Scientist: The target is a bacterial protein with a polymerase beta nucleotidyltransferase domain: MGAVDTAIENRARAAVKVLSRFGAVRAAYLFGSHVEGAPDEWSDIDVAVFMEGIEEWDIHQHVAAMALVMAKVGSDVETHLFPVSSLDNPPRASFAQYILRHGIRIFEQQ

The starting binder is a nanobody, numbered sequentially along its chain: QVQLQESGGGLVQAGGSLRLSCAASGNRVLFILLGWYRQAPGKEREFVAAITSSGRTYYADSVKGRFTISRDNAKNTVYLQMNSLKPEDTAVYYCASLPLEYWGQGTQVTVSS

Here is the predicted structure of the unmutated complex.
Amino acid sequence: MGAVDTAIENRARAAVKVLSRFGAVRAAYLFGSHVEGAPDEWSDIDVAVFMEGIEEWDIHQHVAAMALVMAKVGSDVETHLFPVSSLDNPPRASFAQYILRHGIRIFEQQ
Amino acid sequence: QVQLQESGGGLVQAGGSLRLSCAASGNRVLFILLGWYRQAPGKEREFVAAITSSGRTYYADSVKGRFTISRDNAKNTVYLQMNSLKPEDTAVYYCASLPLEYWGQGTQVTVSS
């Protein structure tokens, strides 16, 4: 419960809120040093965001989403957009499965 | 369009080292999270290592401490330094844009005893 700073979680959720302008977010997971270790003050915030329909996005949509997160939330928050199929049926031994096993869920669609 | 081209594979004795390279071309937003997968004969493809645009790295347990992923953002190139190689590391290694799983053609690594 207290493994991750509330401020870090709030910033990750702010990134999810920005991304929700581009499509439905099914779930989001925080991963990396803020979850797996003792982060220093220079650690980036890594957020995996599982979004509906991103397989159909063109490159322009990907660029726009990433740029807006950086502008609205900060450049130290990196969001990584995964298809919902990776959430529902993660390929065995995939990086998505690694995230689902080692990360902390910070958002789930109701 | 995105293209990922691996190089540096080959035959090496157990305990040896190899350095793989992956040249990435296309829109740089697709290179935020790059990495390596591998597939041994008769097995499913598995995650090996990943690196973010800011340089944060992640490794599968089976390679942690032996493999090092790095990147040169100016060249859009990702590297995998593989040390202390074991016969079980024998596989085709694929460079990938991990969230969207765009894949290269693969490069063969064979580790003999």

How does it sit?

Colleague: The structures are models, and every effect on binding is a computed estimate with no experimental test behind it. CDR1 lies against the target's helical residues I59, H62, V63 and M66. CDR2 makes polar contacts with the target's D44, D46 and E78, while CDR3 rests on its H62, L81 and F82. The target's F95 is surrounded by binder residues L33, F47, A50, Y58 and L98. From the framework, binder E44 forms a salt bridge with target R92.

Scientist: What does L to N at position 100, in CDR3, do?

Colleague: Predicted affinity falls. The leucine packs against target H62, and with asparagine the model finds no reliable pose. A small polar amide may be a poor substitute for that nonpolar surface.

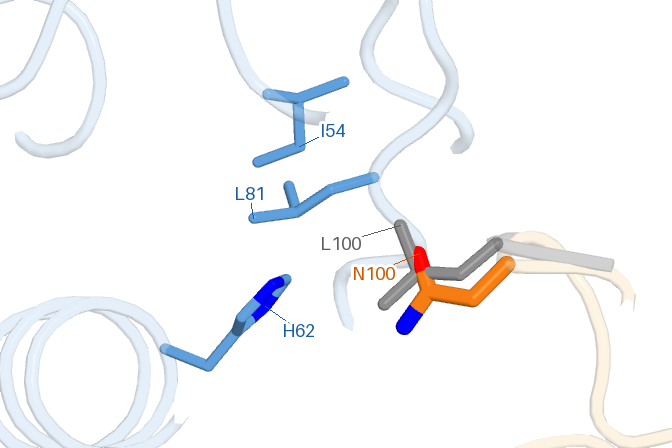
L to N at position 100 near target I54, H62 and L81, with the old side chain gray, the new one orange and target residues blue. Dashes in these pictures mark polar contacts in a single prediction; some don't hold up in repeat predictions, and the text doesn't count them.

Scientist: And L to P at position 100?

Colleague: That is expected to hurt as well. The binder's placement becomes uncertain, perhaps because proline lacks leucine's reach toward target H62 and constrains the backbone. The starting design remains our template.

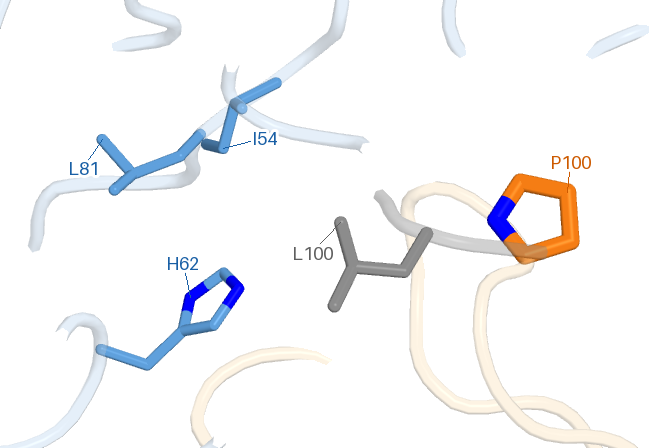
L to P at position 100, with target I54, H62 and L81.

Scientist: Next door, what about P to A at position 99?

Colleague: Predicted affinity is essentially unchanged, so the template stays. Proline touches target L81 and F82, while alanine keeps only F82. The ring itself seems to add little.

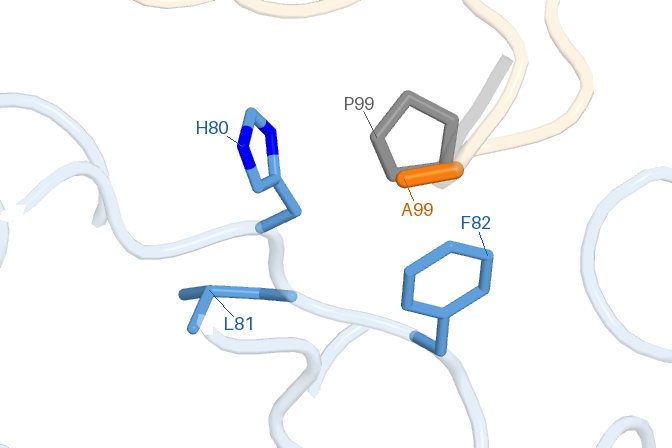
P to A at position 99, with target H80, L81 and F82.

Scientist: How about P to N at position 99?

Colleague: It is strongly favored by the calculation and becomes the template. Asparagine still packs against target F82 and now hydrogen-bonds to the backbone of L81, plausibly anchoring CDR3 to that strand. CDR1 shifts too: binder R28 bonds to the backbone of target W57, and binder F31 meets target I59 and H62. Meanwhile, binder V29 leaves target V63 and binder L30 leaves I59.

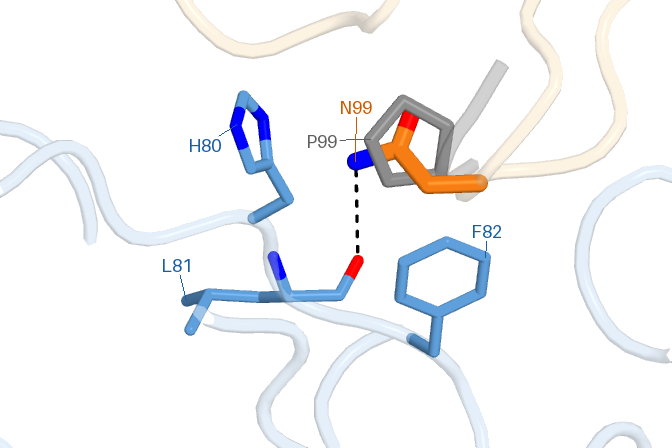
P to N at position 99, with target H80, L81 and F82.

Scientist: What happens with L to W at position 98?

Colleague: Predicted affinity falls sharply. Leucine sits against target F95, whereas the tryptophan mutant has no dependable pose. With other binder residues already clustered around F95, the large indole probably lacks room.

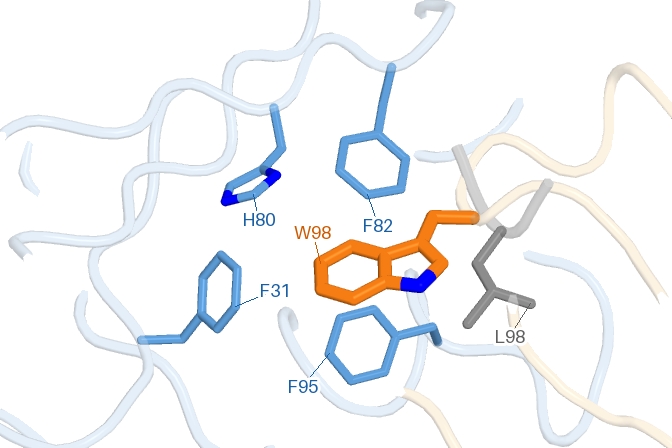
L to W at position 98, with target F31, H80, F82 and F95.

Scientist: And N to I at position 99?

Colleague: The predicted effect is strongly negative, and no convincing complex emerges. Isoleucine's side chain cannot reproduce the hydrogen bond to target L81, and its branching may fit badly beside F82.

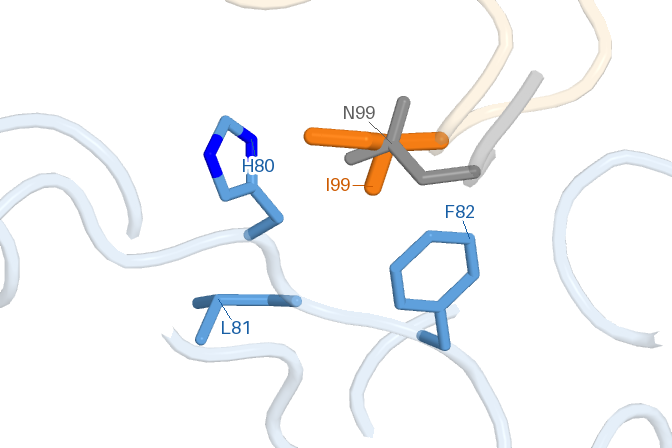
N to I at position 99, with target H80, L81 and F82.

Scientist: Suppose we combine S to Y at position 54, L to G at position 98 and N to D at position 99.

Colleague: That mutant is heavily disfavored by the calculation, and its pose is unresolved. In the template, binder S54 hydrogen-bonds to target D44 and E78, L98 covers target F95, and N99 holds target L81. Added bulk, lost packing or new charge could each be responsible.

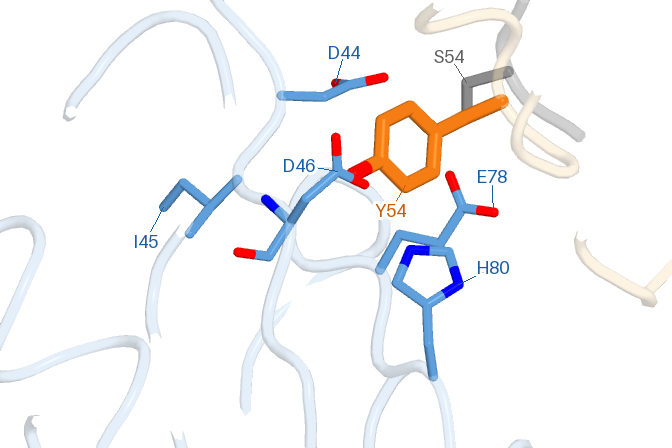
S to Y at position 54, laid onto the earlier design's pose, with target D44, D46, E78 and H80.

Scientist: What about N to D at position 99 alone?

Colleague: It is predicted to weaken binding greatly. Aspartate still touches target F82, but the bond to the L81 backbone disappears. The two side chains have nearly the same shape, which suggests that the amide's ability to donate a hydrogen bond matters, or that negative charge is unwelcome here.

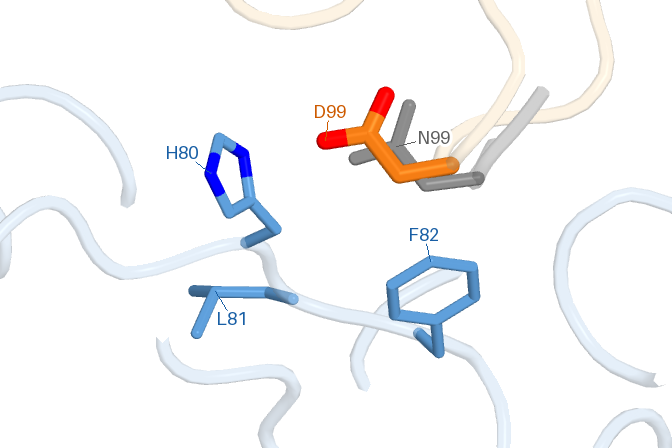
N to D at position 99, with target H80, L81 and F82.

Scientist: And N to M at position 99?

Colleague: Again, predicted affinity falls steeply. Methionine spreads across target H80, L81 and F82 but lacks the backbone hydrogen bond. The CDR1 contacts that arrived with asparagine, from binder R28 and F31, also vanish. Broader packing apparently cannot replace that polar anchor.

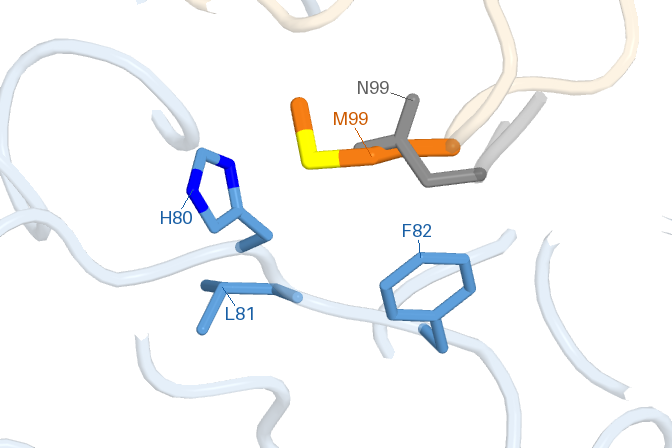
N to M at position 99, with target H80, L81 and F82.

Scientist: What does L to M at position 98 give?

Colleague: Predicted affinity rises, and this mutant takes over as the template, keeping N99. Both leucine and methionine pack against target F95, so the contacts don't explain the gain. A flexible, unbranched chain may simply settle more comfortably against the ring.

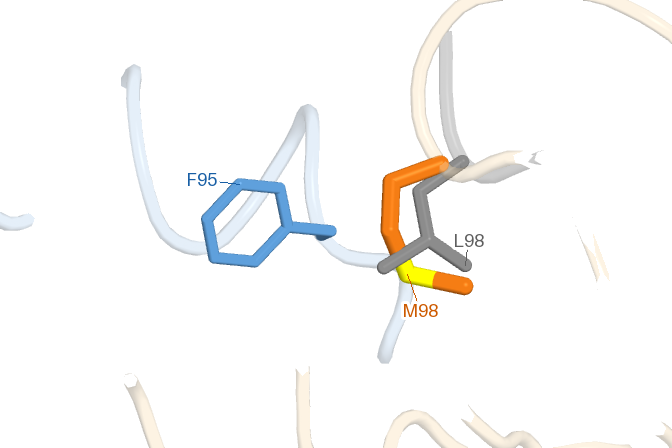
L to M at position 98, with target F95.

Scientist: In CDR2, take S to W at position 53, S to G at position 54 and Y to N at position 58.

Colleague: Together they are expected to hurt. Binder S53 hydrogen-bonds to target E78, which tryptophan only grazes. Glycine at 54 bonds to E78 through its backbone but loses target D44. Asparagine at 58 keeps target F95 and Y98, giving up tyrosine's packing on target F31 and G32 and its bond to D46. New packing elsewhere, including binder N27 against target I59, seems not to compensate. No single swap can be blamed.

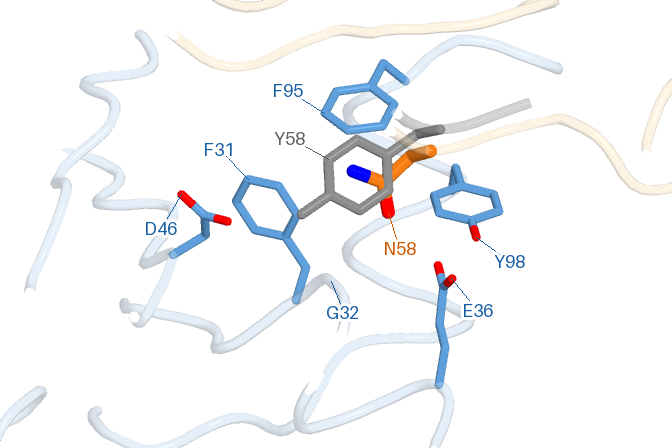
Y to N at position 58, with target F31, G32, D46, F95 and Y98.

Scientist: With methionine now at 98, how does N to I at position 99 fare?

Colleague: It is strongly disfavored by the calculation here too. The template's hold on target L81 and F82 gives way to an uncertain pose, so the preference for asparagine persists with either neighbor.

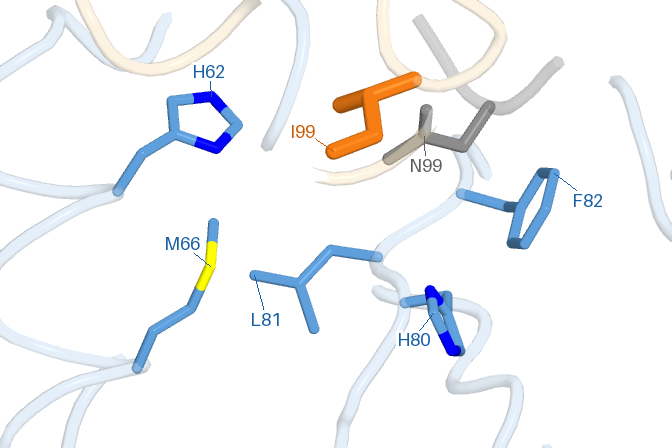
N to I at position 99, with target H62, M66, H80, L81 and F82.

Scientist: What about N to L at position 27, Y to T at position 58 and N to W at position 99?

Colleague: The predicted effect is large and negative, with no trustworthy pose. In the template, binder N27 only brushes target I59. Threonine at 58 is probably too short to bridge target D46 and the nearby aromatic rings, and tryptophan replaces the amide that bonds to target L81. Those are plausible causes, but they can't be separated.

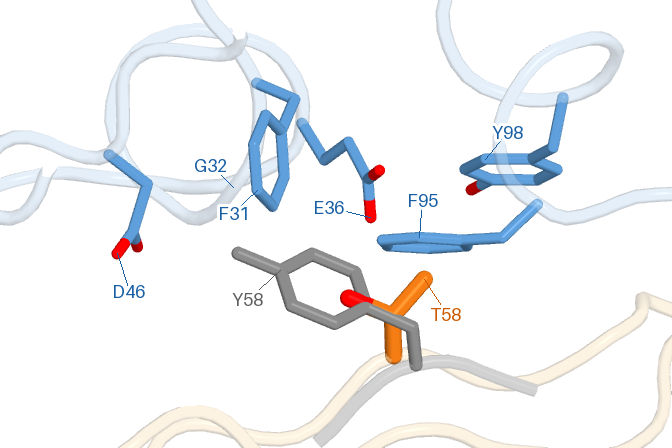
Y to T at position 58, with target F31, G32, D46, F95 and Y98.

Scientist: And L to G at position 33, S to E at position 54 and Y to D at position 58?

Colleague: This set is predicted to weaken binding severely, and the model cannot place it reliably. Glycine removes the CDR1 side chain that packs against target H80 and F95. The other swaps put negative charges where the template bonds to target D44, E78 and D46. Repulsion and lost packing may both contribute.

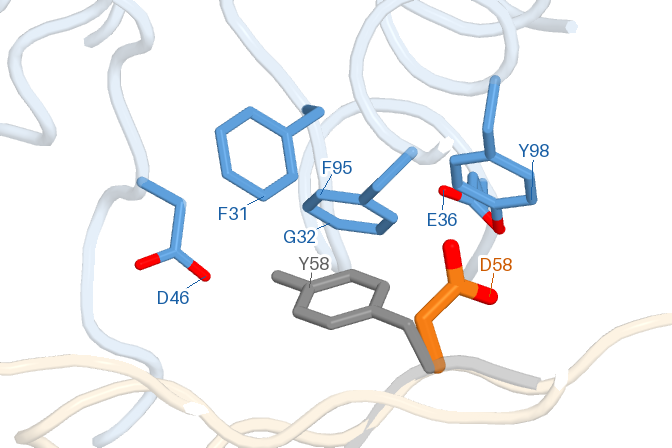
Y to D at position 58, laid onto the earlier design's pose, with target F31, E36, D46, F95 and Y98.

Scientist: What does S to G at position 54 do by itself?

Colleague: The predicted effect is about neutral, and the template keeps its serine. That residue bonds to target D44 and E78, while glycine reaches only E78, through its backbone. The hydroxyl appears dispensable.

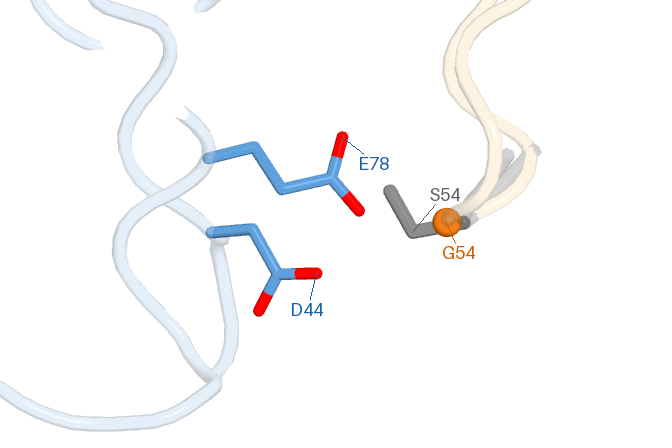
S to G at position 54, with target D44 and E78.

Scientist: And S to T at position 53?

Colleague: Predicted affinity holds level, so this swap isn't carried forward. Serine bonds to target E78 through both backbone and side chain. Threonine retains just the backbone bond, which seems sufficient.

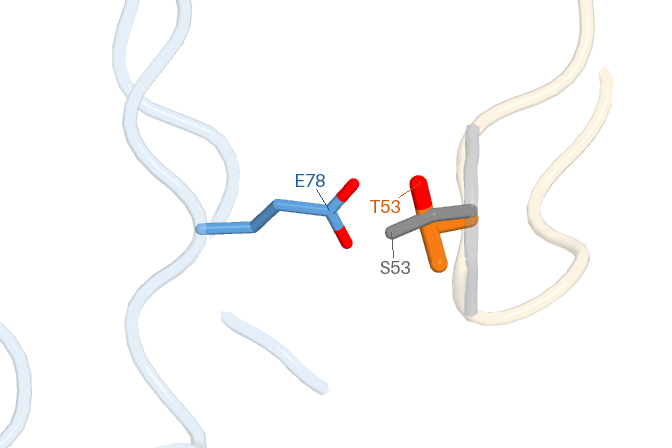
S to T at position 53, with target E78.

Scientist: What about L to Y at position 30, I to R at position 32 and S to G at position 54?

Colleague: The combination is predicted to strengthen binding and becomes the template. Neither binder L30 nor I32 has a steady contact in the previous template. Tyrosine now packs against target I59 and H62 and bonds to the I59 backbone. Arginine lies along target M66 and bonds to the backbone of T79. Glycine again gives up target D44 but holds E78. Binder N27 and V29 gain packing on the target's helix, while binder R28 and F31 lose contacts. Since glycine alone is neutral, the CDR1 swaps probably supply the gain, though their shares are unknown.

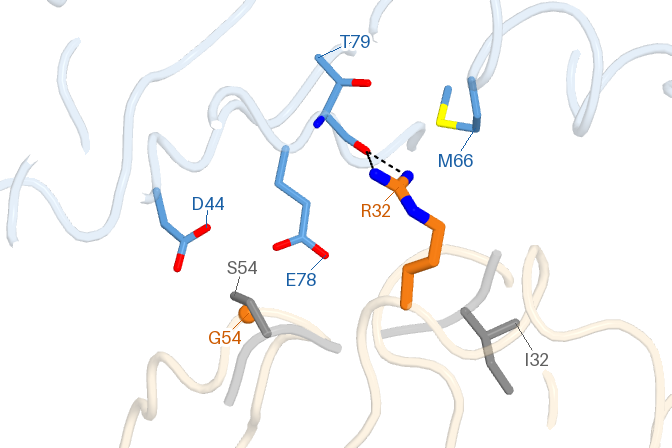
S to G at position 54 and I to R at position 32, with target D44, M66, E78 and T79.

Scientist: Which design comes out best overall?

Colleague: That last mutant, with Y30, R32, G54, M98 and N99. Its modeled interface is confident, and its predicted affinity is far above the starting design's. Its sequence is: QVQLQESGGGLVQAGGSLRLSCAASGNRVYFRLLGWYRQAPGKEREFVAAITSGGRTYYADSVKGRFTISRDNAKNTVYLQMNSLKPEDTAVYYCASMNLEYWGQGTQVTVSS

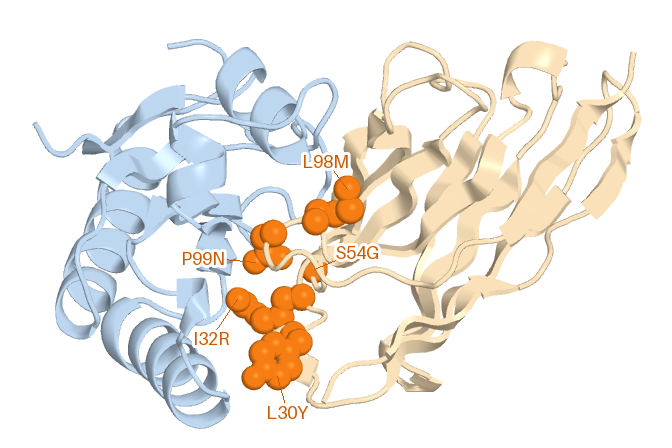
The final complex, with the target pale blue, the binder pale orange and side chains that differ from the start as orange spheres.

Scientist: So what does this target want from a binder?

Colleague: The predictions most clearly favor asparagine at binder position 99, a small neutral amide that bonds to the backbone of target L81. Isoleucine, methionine and aspartate are all strongly disfavored in its place. Target F95 suits close nonpolar packing from binder L33, F47, Y58 and position 98, where methionine is preferred to leucine and tryptophan is one to avoid. Position 100 favors leucine against target H62 over asparagine or proline.

In CDR2, small neutral residues at 53 and 54 keep backbone bonds to target E78, while binder R56 and Y58 engage target D46. Replacing Y58, or adding bulk or acidic groups near this acidic patch, is disfavored, though only in combined mutants. In CDR1, the predictions favor Y30 and R32 as a pair, long side chains that both pack against the target's helix and hydrogen-bond to its backbone.